Scientist: The target is a DUF2690 domain-containing protein from Streptosporangium, possibly just one domain of it.

Target sequence: MLAGSVAMTSGPAFALDDPSGRRAAGSDAACYANPSEATCDNTDPEVSGCGKDAFTVSQAYLWHHTEGGTPTVQENAVVELRYSPHCGTNWSKVRVFDGAASVQVHLCRDGFNTCTDLYTVYGSTLAFSDQLYARNVTATAYGACCWGNGAGPAWAEVSG

Starting minibinder sequence: DEKEKQRLIKIIIELAKELNSLITDPEYQIPIDEEFIKDLKKMTNDDLELVIDYLKERIKEAQ

Predicted structure:
Amino acid sequence: MLAGSVAMTSGPAFALDDPSGRRAAGSDAACYANPSEATCDNTDPEVSGCGKDAFTVSQAYLWHHTEGGTPTVQENAVVELRYSPHCGTNWSKVRVFDGAASVQVHLCRDGFNTCTDLYTVYGSTLAFSDQLYARNVTATAYGACCWGNGAGPAWAEVSG
Amino acid sequence: DEKEKQRLIKIIIELAKELNSLITDPEYQIPIDEEFIKDLKKMTNDDLELVIDYLKERIKEAQ
């Protein structure tokens, strides 16, 4: 049985890494049933059901900034830090009130140690990131919109 | 029951107000608006108790 013979080794972590380089993701159903970093990280807050008991912990308007970081022009858009008490998860949500725009979101946990992928949507009034389990740590929601004539986006960050 | 839900929501609003009084930057305060109430009304009473626990911890950390 040549094909069935694999050397039994306590080899290094070669079987632990996904060769595609993709980040580990939880499972939507497992997140809701047994919330943890392993089950919830990088899952969808709506598909998982965590959105059923979510509320906004903090929010801020999005502002354009100078190159030096000074806020200049406020857009009629907000970034919200969402939290599900059931799941112990956070995600970032952006709402744009004056019509569709390019929108970006992501969420970071524990400073910037763990972040969701940056998610961009064109022609939308709404976007939300994947969620991260953050019951006992600070999460930071980033939101951006409304790229204009060579200027960068309006953006903000909120934490909770 | 619905009477208990109203009681829990009232407690949550009072806790959110208390927390906001401890937060200097108004943009980092909990937005106590129609959407906040709408979100709470969708929750079970068990989930509303979890919101209470969350707010109490946030208040403790902010003091």
């Amino acid at each position: 049985m040549l094909a069935g013979s694999v050397a039994m080794t306590s080899g290094p972590a070669f079987a632990l890494d996904d060769p595609s380089g993709r980040r580990a993701a939880g499972s939507d159903a497992a997140c809701y049933a047994n919330p943890s970093e392993a089950t919830c990280d990088n899952t969808d807050p709506e598909v998982s059901g965590c959105g059923k008991d979510a509320f906004t912990v903090s929010q801020a308007y999005l502002w354009h900034h100078t190159e030096g970081g000074t806020p200049t022009v406020q857009e009629n858009a907000v970034v919200e830090l969402r939290y599900s008490p059931h799941c112990g998860t956070n995600w970032s949500k952006v709402r744009v009130f004056d019509g569709a725009a390019s929108v970006q979101v992501h969420l970071c946990r524990d400073g910037f140690n763990t972040c969701t992928d940056l998610y961009t949507v064109y022609g939308s009034t709404l976007a939300f990131s994947d969620q991260l389990y953050a019951r006992n740590v600070t999460a930071t929601a980033y939101g951006a919109c409304c790229w204009g004539n060579g200027a960068g986006p309006a953006w903000a960050e909120v934490s909770g | 029951d619905e009477k208990e839900k109203q009681r829990l929501i009232k407690i949550i609003i009072e806790l959110a107000k208390e927390l906001n009084s401890l937060i200097t930057d108004p943009e980092y305060q909990i937005p106590i608006d129609e959407e906040f109430i709408k979100d709470l009304k969708k929750m079970t009473n068990d989930d509303l108790e979890l919101v209470i626990d969350y707010l109490k911890e946030r208040i403790k950390e902010a003091q």

All structures and outcomes here are computed predictions, not experimental measurements.

The first trial is E57W. What does the binder's Glu57 touch, and what happens?

Colleague: Glu57, in the third helix, has no steady target contact. Predicted binding is much weaker, with no reliable docking arrangement. The contacts don't explain why.

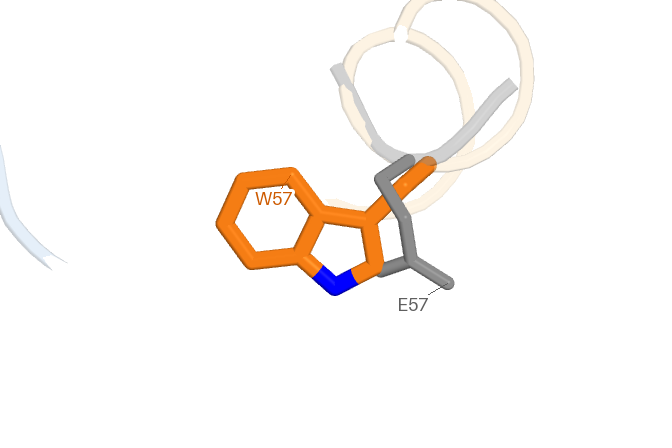
E57W overlaid on the earlier pose with no target residue nearby; close-ups show old side chains gray, new ones orange and target residues blue. In every panel, a dashed line is a polar contact in that particular model; the text counts only contacts that most of the models share.

Scientist: What about I30V?

Colleague: The binder's loop residue Ile30 rests against target Val57. The predicted effect is negative. Valine only grazes target Thr56 and Val57, and binder Asp47 loses contact with target Asp53. The shorter side chain may reach less well in this setting.

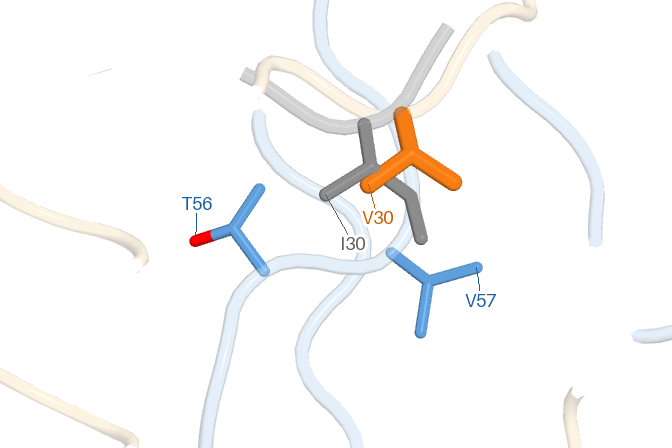
I30V beside target Thr56 and Val57.

Scientist: And E27G+Y28R+V51A?

Colleague: In the binder's loop, Glu27 contacts target Ala60, and Tyr28 brushes target Val57, Ser58, Glu157 and Ser159. Val51, in the third helix, meets target Phe55 and Pro85. This is expected to be a stronger binder and becomes the current lead.

Gly27 makes little contact, but Arg28 forms hydrogen bonds involving backbone atoms with target Ser58, Gln59 and Glu157. Ala51 keeps valine's partners, and binder Asp47 gains a hydrogen bond to target His86. The loop may fit the target's strands better, though no single change can be credited.

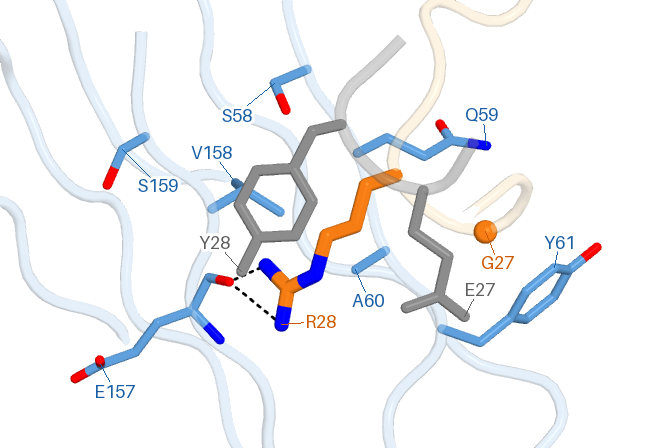
Y28R and E27G near target Ser58, Gln59 and Glu157.

Scientist: How does D39S+A51L+Y54F fare?

Colleague: Binder Asp39, in the second helix, forms a salt bridge with target Arg82. Ala51 meets target Phe55 and Pro85, and binder Tyr54 lies against target Phe55, Val57 and Tyr83. The set is computed to be highly unfavorable, leaving the binder's placement uncertain. Lost charge pairing, crowding by leucine or the missing hydroxyl could each contribute.

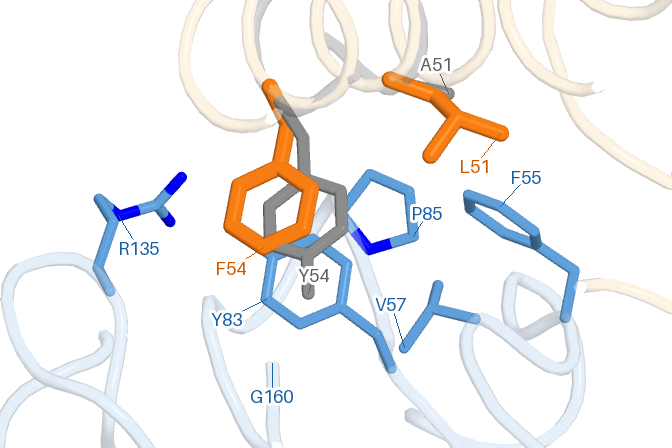
Y54F and A51L overlaid on the earlier pose near target Phe55, Tyr83 and Pro85.

Scientist: What does G27W+K42E+Y54N do?

Colleague: Gly27 skims target Gln59, Ala60 and Tyr61, Lys42 skims target Lys52 and Asp53, and Tyr54 covers target Phe55, Val57 and Tyr83. Predicted binding is far weaker, and no dependable complex emerges. Tryptophan may crowd the loop, while asparagine gives up aromatic packing.

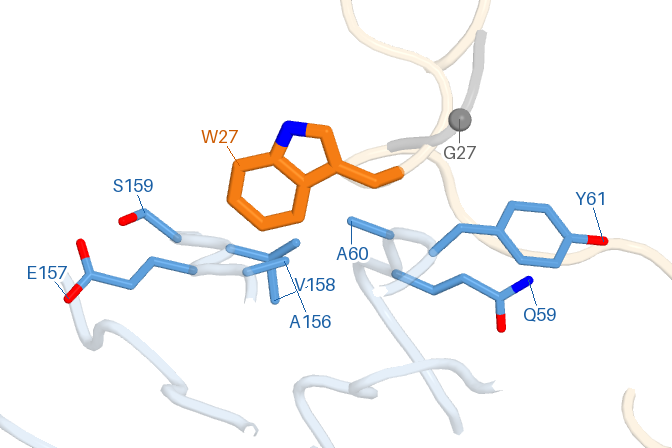
G27W overlaid on the earlier pose near target Gln59, Ala60 and Tyr61.

Scientist: And D39N+D47E?

Colleague: Asp39 pairs with target Arg82. Asp47, in the third helix, hydrogen-bonds to target His86 but sits near the like-charged target Asp53. The pair is predicted to be strongly deleterious, without a credible binding mode. Neutral asparagine cannot form the salt bridge, a plausible cause, though glutamate may contribute.

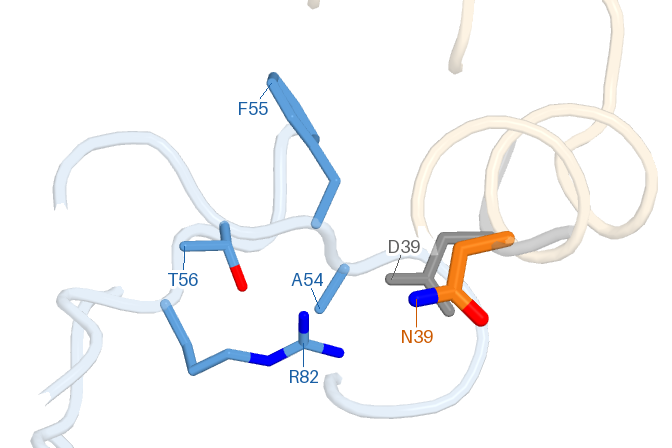
D39N overlaid on the earlier pose near target Phe55 and Arg82.

Scientist: What happens with I30V+F36L?

Colleague: Ile30 contacts target Val57, and Phe36, in the second helix, contacts target Phe55. Predicted binding is stronger, making this the current lead.

Both smaller residues keep those partners. Gly27 gains backbone hydrogen bonds with target Ser58 and Ser159, and binder Pro31 reaches Ser58, although Arg28 loses its bond to target Glu157. The loop may settle differently. I30V alone had a negative predicted effect earlier, so Leu36 or the changed surroundings probably matter.

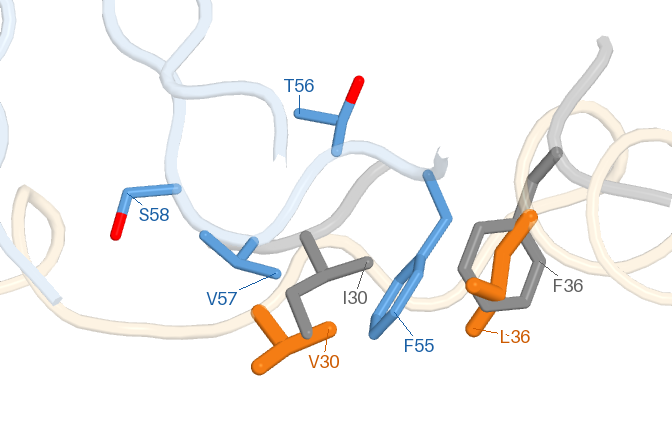
I30V and F36L near target Phe55 and Val57.

Scientist: What about P31Y?

Colleague: Pro31, in the binder's loop, nestles against target Thr56, Ser58 and Gln59. The predicted effect is strongly negative. Tyrosine retains only Gln59. Proline's compact ring and restricted backbone probably help hold the loop against this strand.

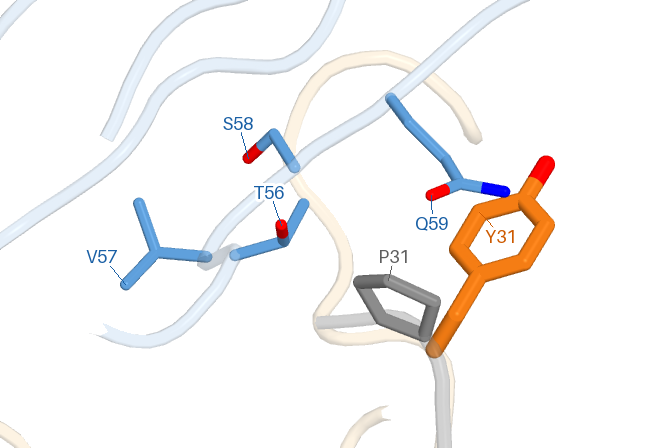
P31Y beside target Thr56, Ser58 and Gln59.

Scientist: And R28L?

Colleague: Arg28 now only brushes target Val57, Ser58 and Ser159. The variant is expected to be a much weaker binder, with no trustworthy placement. Such light contacts don't explain so large an effect.

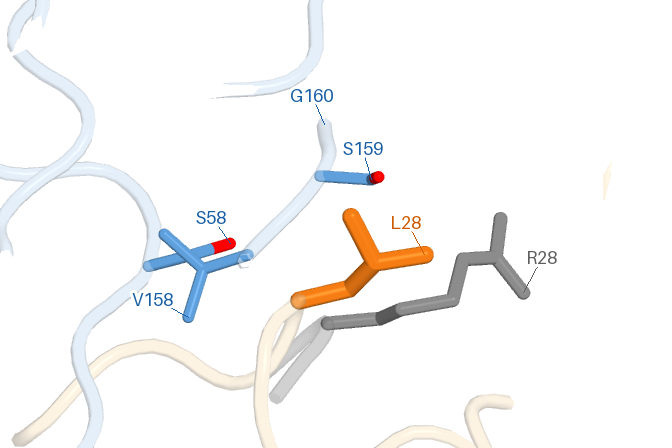
R28L overlaid on the earlier pose near target Ser58 and Ser159.

Scientist: How does G27Q+T44Y+Y54T turn out?

Colleague: Gly27 hydrogen-bonds to target Ser58 and Ser159, loop residue Thr44 grazes target Asp53, and Tyr54 meets target Val57 and Tyr83. The combination is computed to be very unfavorable, and its docking is unresolved. Glutamine may disturb a backbone shape that suits glycine, and threonine lacks tyrosine's reach.

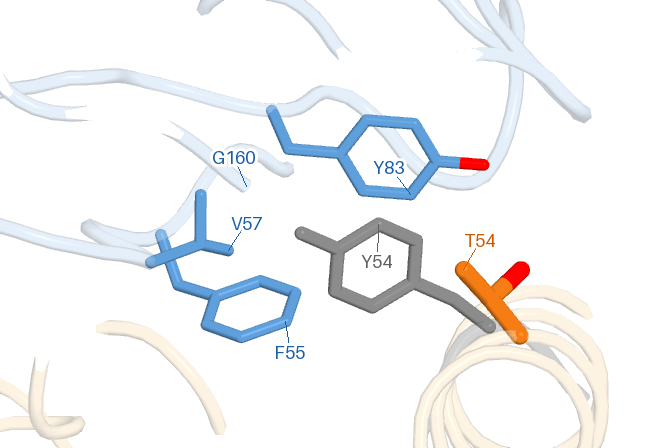
Y54T overlaid on the earlier pose near target Val57 and Tyr83.

Scientist: What of Q29R+P31F+D47M?

Colleague: Loop residue Gln29 lightly touches target Val57, Ser58 and Gln59. Pro31 sits on target Thr56, Ser58 and Gln59, and Asp47 on target His86. Predicted binding is much weaker, with no convincing arrangement. Given P31Y, losing proline is a likely contributor.

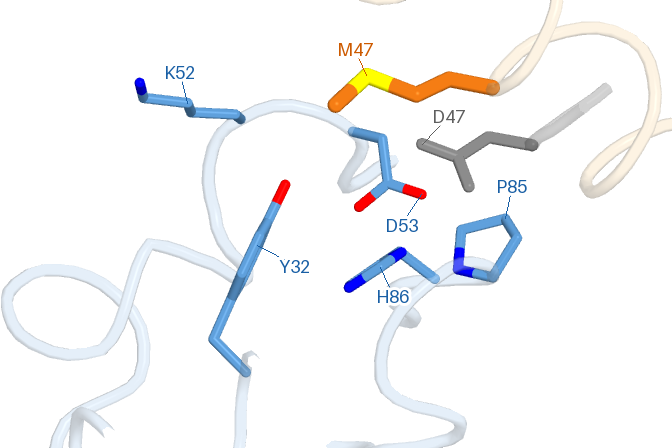
D47M near target Asp53 and His86.

Scientist: And P31L+L40F+M43I?

Colleague: Pro31 has those same partners, and Leu40, in the second helix, grazes target Phe55. Loop residue Met43 spans target Asp53, Ala54, Phe55 and Pro85. These changes are predicted to be severely deleterious, and the binder finds no clear position. Besides the proline loss, branched isoleucine may fit less well than flexible methionine.

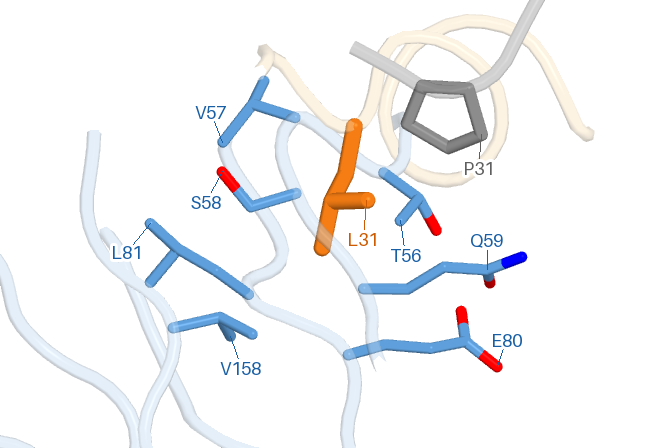
P31L overlaid on the earlier pose near target Thr56, Ser58 and Gln59.

Scientist: What does R28K+L36M+L40Q do?

Colleague: Arg28 skims target Val57, Ser58 and Ser159, while Leu36 rests on target Phe55 and Leu40 grazes it. The predicted effect is large and negative. The binder docks differently, with Lys28 at target Gly148, Gly150 and Gly152, Met36 at target Thr120, and Gln40 at target Thr120 and Tyr122. Losing the leucines may loosen its hold around Phe55.

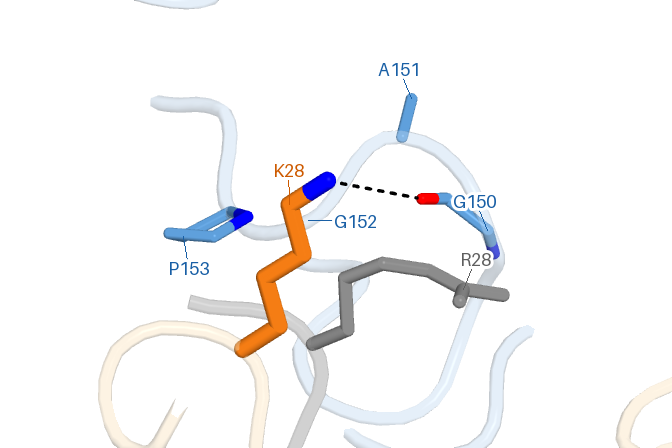
R28K near target Gly150 and Gly152, with the old binder overlaid on the new pose.

Scientist: How about V30M+P31Y?

Colleague: Val30 contacts target Val57, and Pro31 contacts target Thr56, Ser58 and Gln59. Predicted binding is weaker. Tyr31 again keeps only Gln59, but Met30 reaches target Phe55 as well as Val57, and Arg28 gains contact with target Ser159. The drop is smaller than with P31Y alone, so methionine's reach may partly compensate.

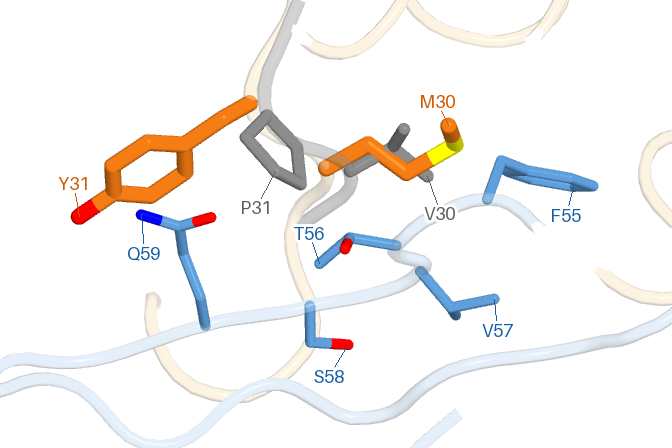
P31Y and V30M near target Phe55, Val57 and Gln59.

Scientist: And Q29I+L50I?

Colleague: Gln29 brushes target Val57, Ser58 and Gln59, and Leu50, in the third helix, leans on target Pro85. The pair is computed to be unfavorable. Ile29 gains a backbone hydrogen bond with Gln59, and Ile50 keeps Pro85, but binder Ala51 loses it. Isoleucine's branching may shift the helix.

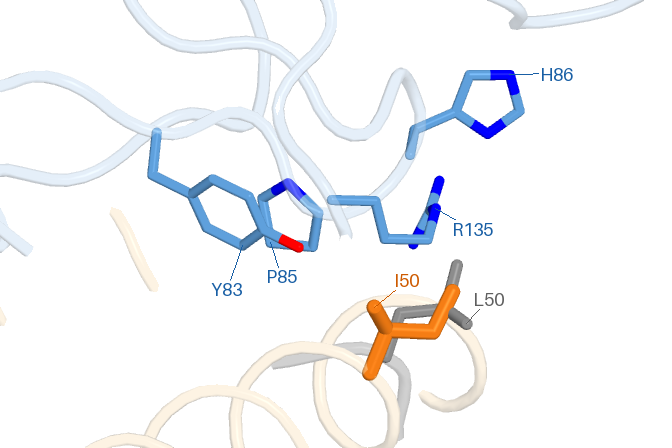
L50I near target Tyr83 and Pro85.

Scientist: What does E57W do on the current lead?

Colleague: Glu57 still has no steady target partner. The change is predicted to be beneficial and is carried forward. Trp57 lies against target Asn136 and Val137, where its broad ring probably extends the interface. Its opposite effect on the starting design suggests that it depends on the intervening changes.

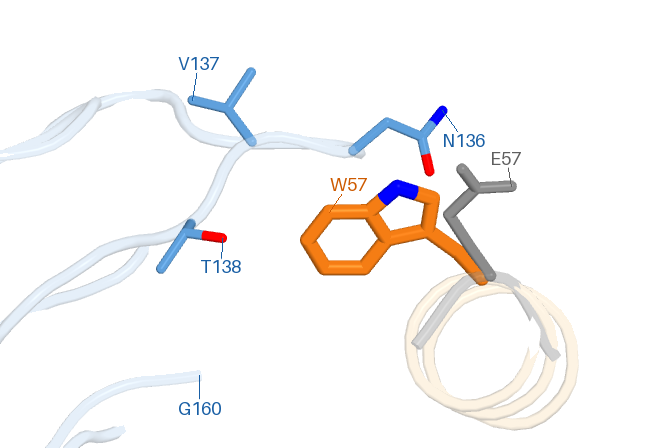
E57W beside target Asn136 and Val137.

Scientist: What about D47Y?

Colleague: Asp47 hydrogen-bonds to target His86, close to target Asp53. The change is predicted to be neutral, so the current lead stays. Tyrosine removes the like-charge pairing, contacts Asp53 and hydrogen-bonds to target Tyr32 and His86. The contacts don't explain why this brings no gain.

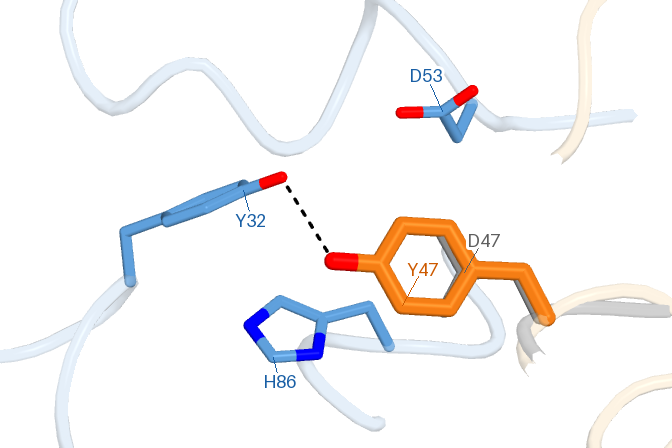
D47Y near target Tyr32, Asp53 and His86.

Scientist: And R28Q+D39P+W57Y?

Colleague: Arg28 grazes target Val57, Ser58 and Ser159, Asp39 pairs with target Arg82, and Trp57 covers target Asn136 and Val137. This is expected to be a far weaker binder, with no reliable placement. Proline removes the charge and may disrupt the second helix, though the other changes could also matter.

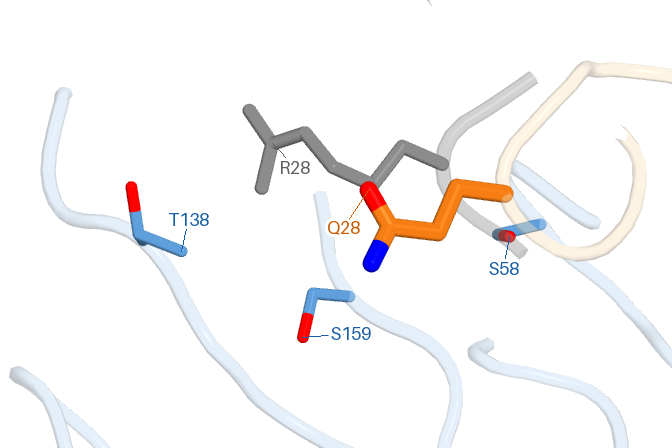
R28Q overlaid on the earlier pose near target Ser58 and Ser159.

Scientist: How does P26V+Y54D fare?

Colleague: Loop residue Pro26 lightly touches target Ser58 and Gln59, and Tyr54 covers target Phe55, Val57 and Tyr83. Predicted binding is much weaker, and the complex is uncertain. Aspartate probably suits that hydrophobic patch poorly, and valine may loosen the loop.

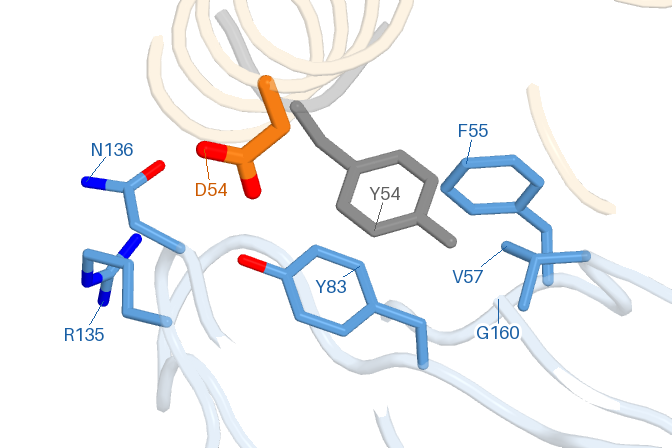
Y54D overlaid on the earlier pose near target Phe55, Val57 and Tyr83.

Scientist: Which design is best overall?

Colleague: The one carrying E27G+Y28R+I30V+F36L+V51A+E57W. Its predicted binding is far stronger than the starting design's, and its interface is modelled with confidence.

Final sequence: DEKEKQRLIKIIIELAKELNSLITDPGRQVPIDEELIKDLKKMTNDDLELAIDYLKWRIKEAQ

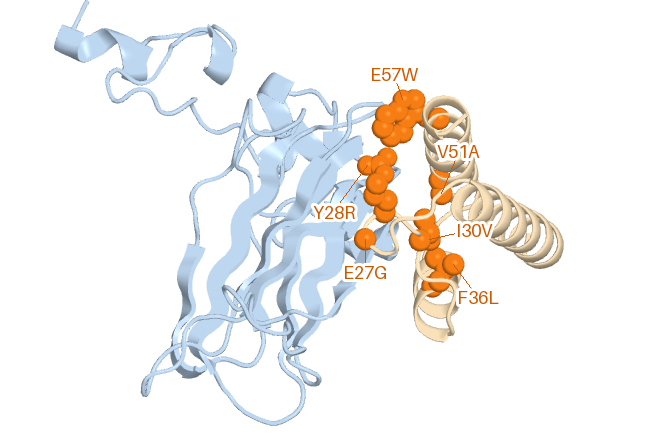
The final complex, with the target pale blue, the binder pale orange and side chains differing from the start as orange spheres.

Scientist: What does this target want from a binder?

Colleague: The predictions favor hydrophobic cover for target Phe55, Val57, Tyr83 and Pro85, supplied by binder Val30, Leu36, Met43, Leu50, Ala51 and Tyr54. They favor a loop close to target Ser58, with Gly27 making backbone hydrogen bonds, Pro31 fitting compactly and Arg28 retained despite its light contacts.

At the edges, they favor an acidic residue at binder position 39 facing target Arg82 and, once the other changes are present, tryptophan at 57 against target Asn136 and Val137. Position 47 accepts aspartate or tyrosine, both hydrogen-bonding to target His86.

The predictions argue against a bulky aromatic at 31 or leucine at 28. Replacing Gly27, Asp39 or Tyr54 also looks risky, though those replacements appear only alongside other changes.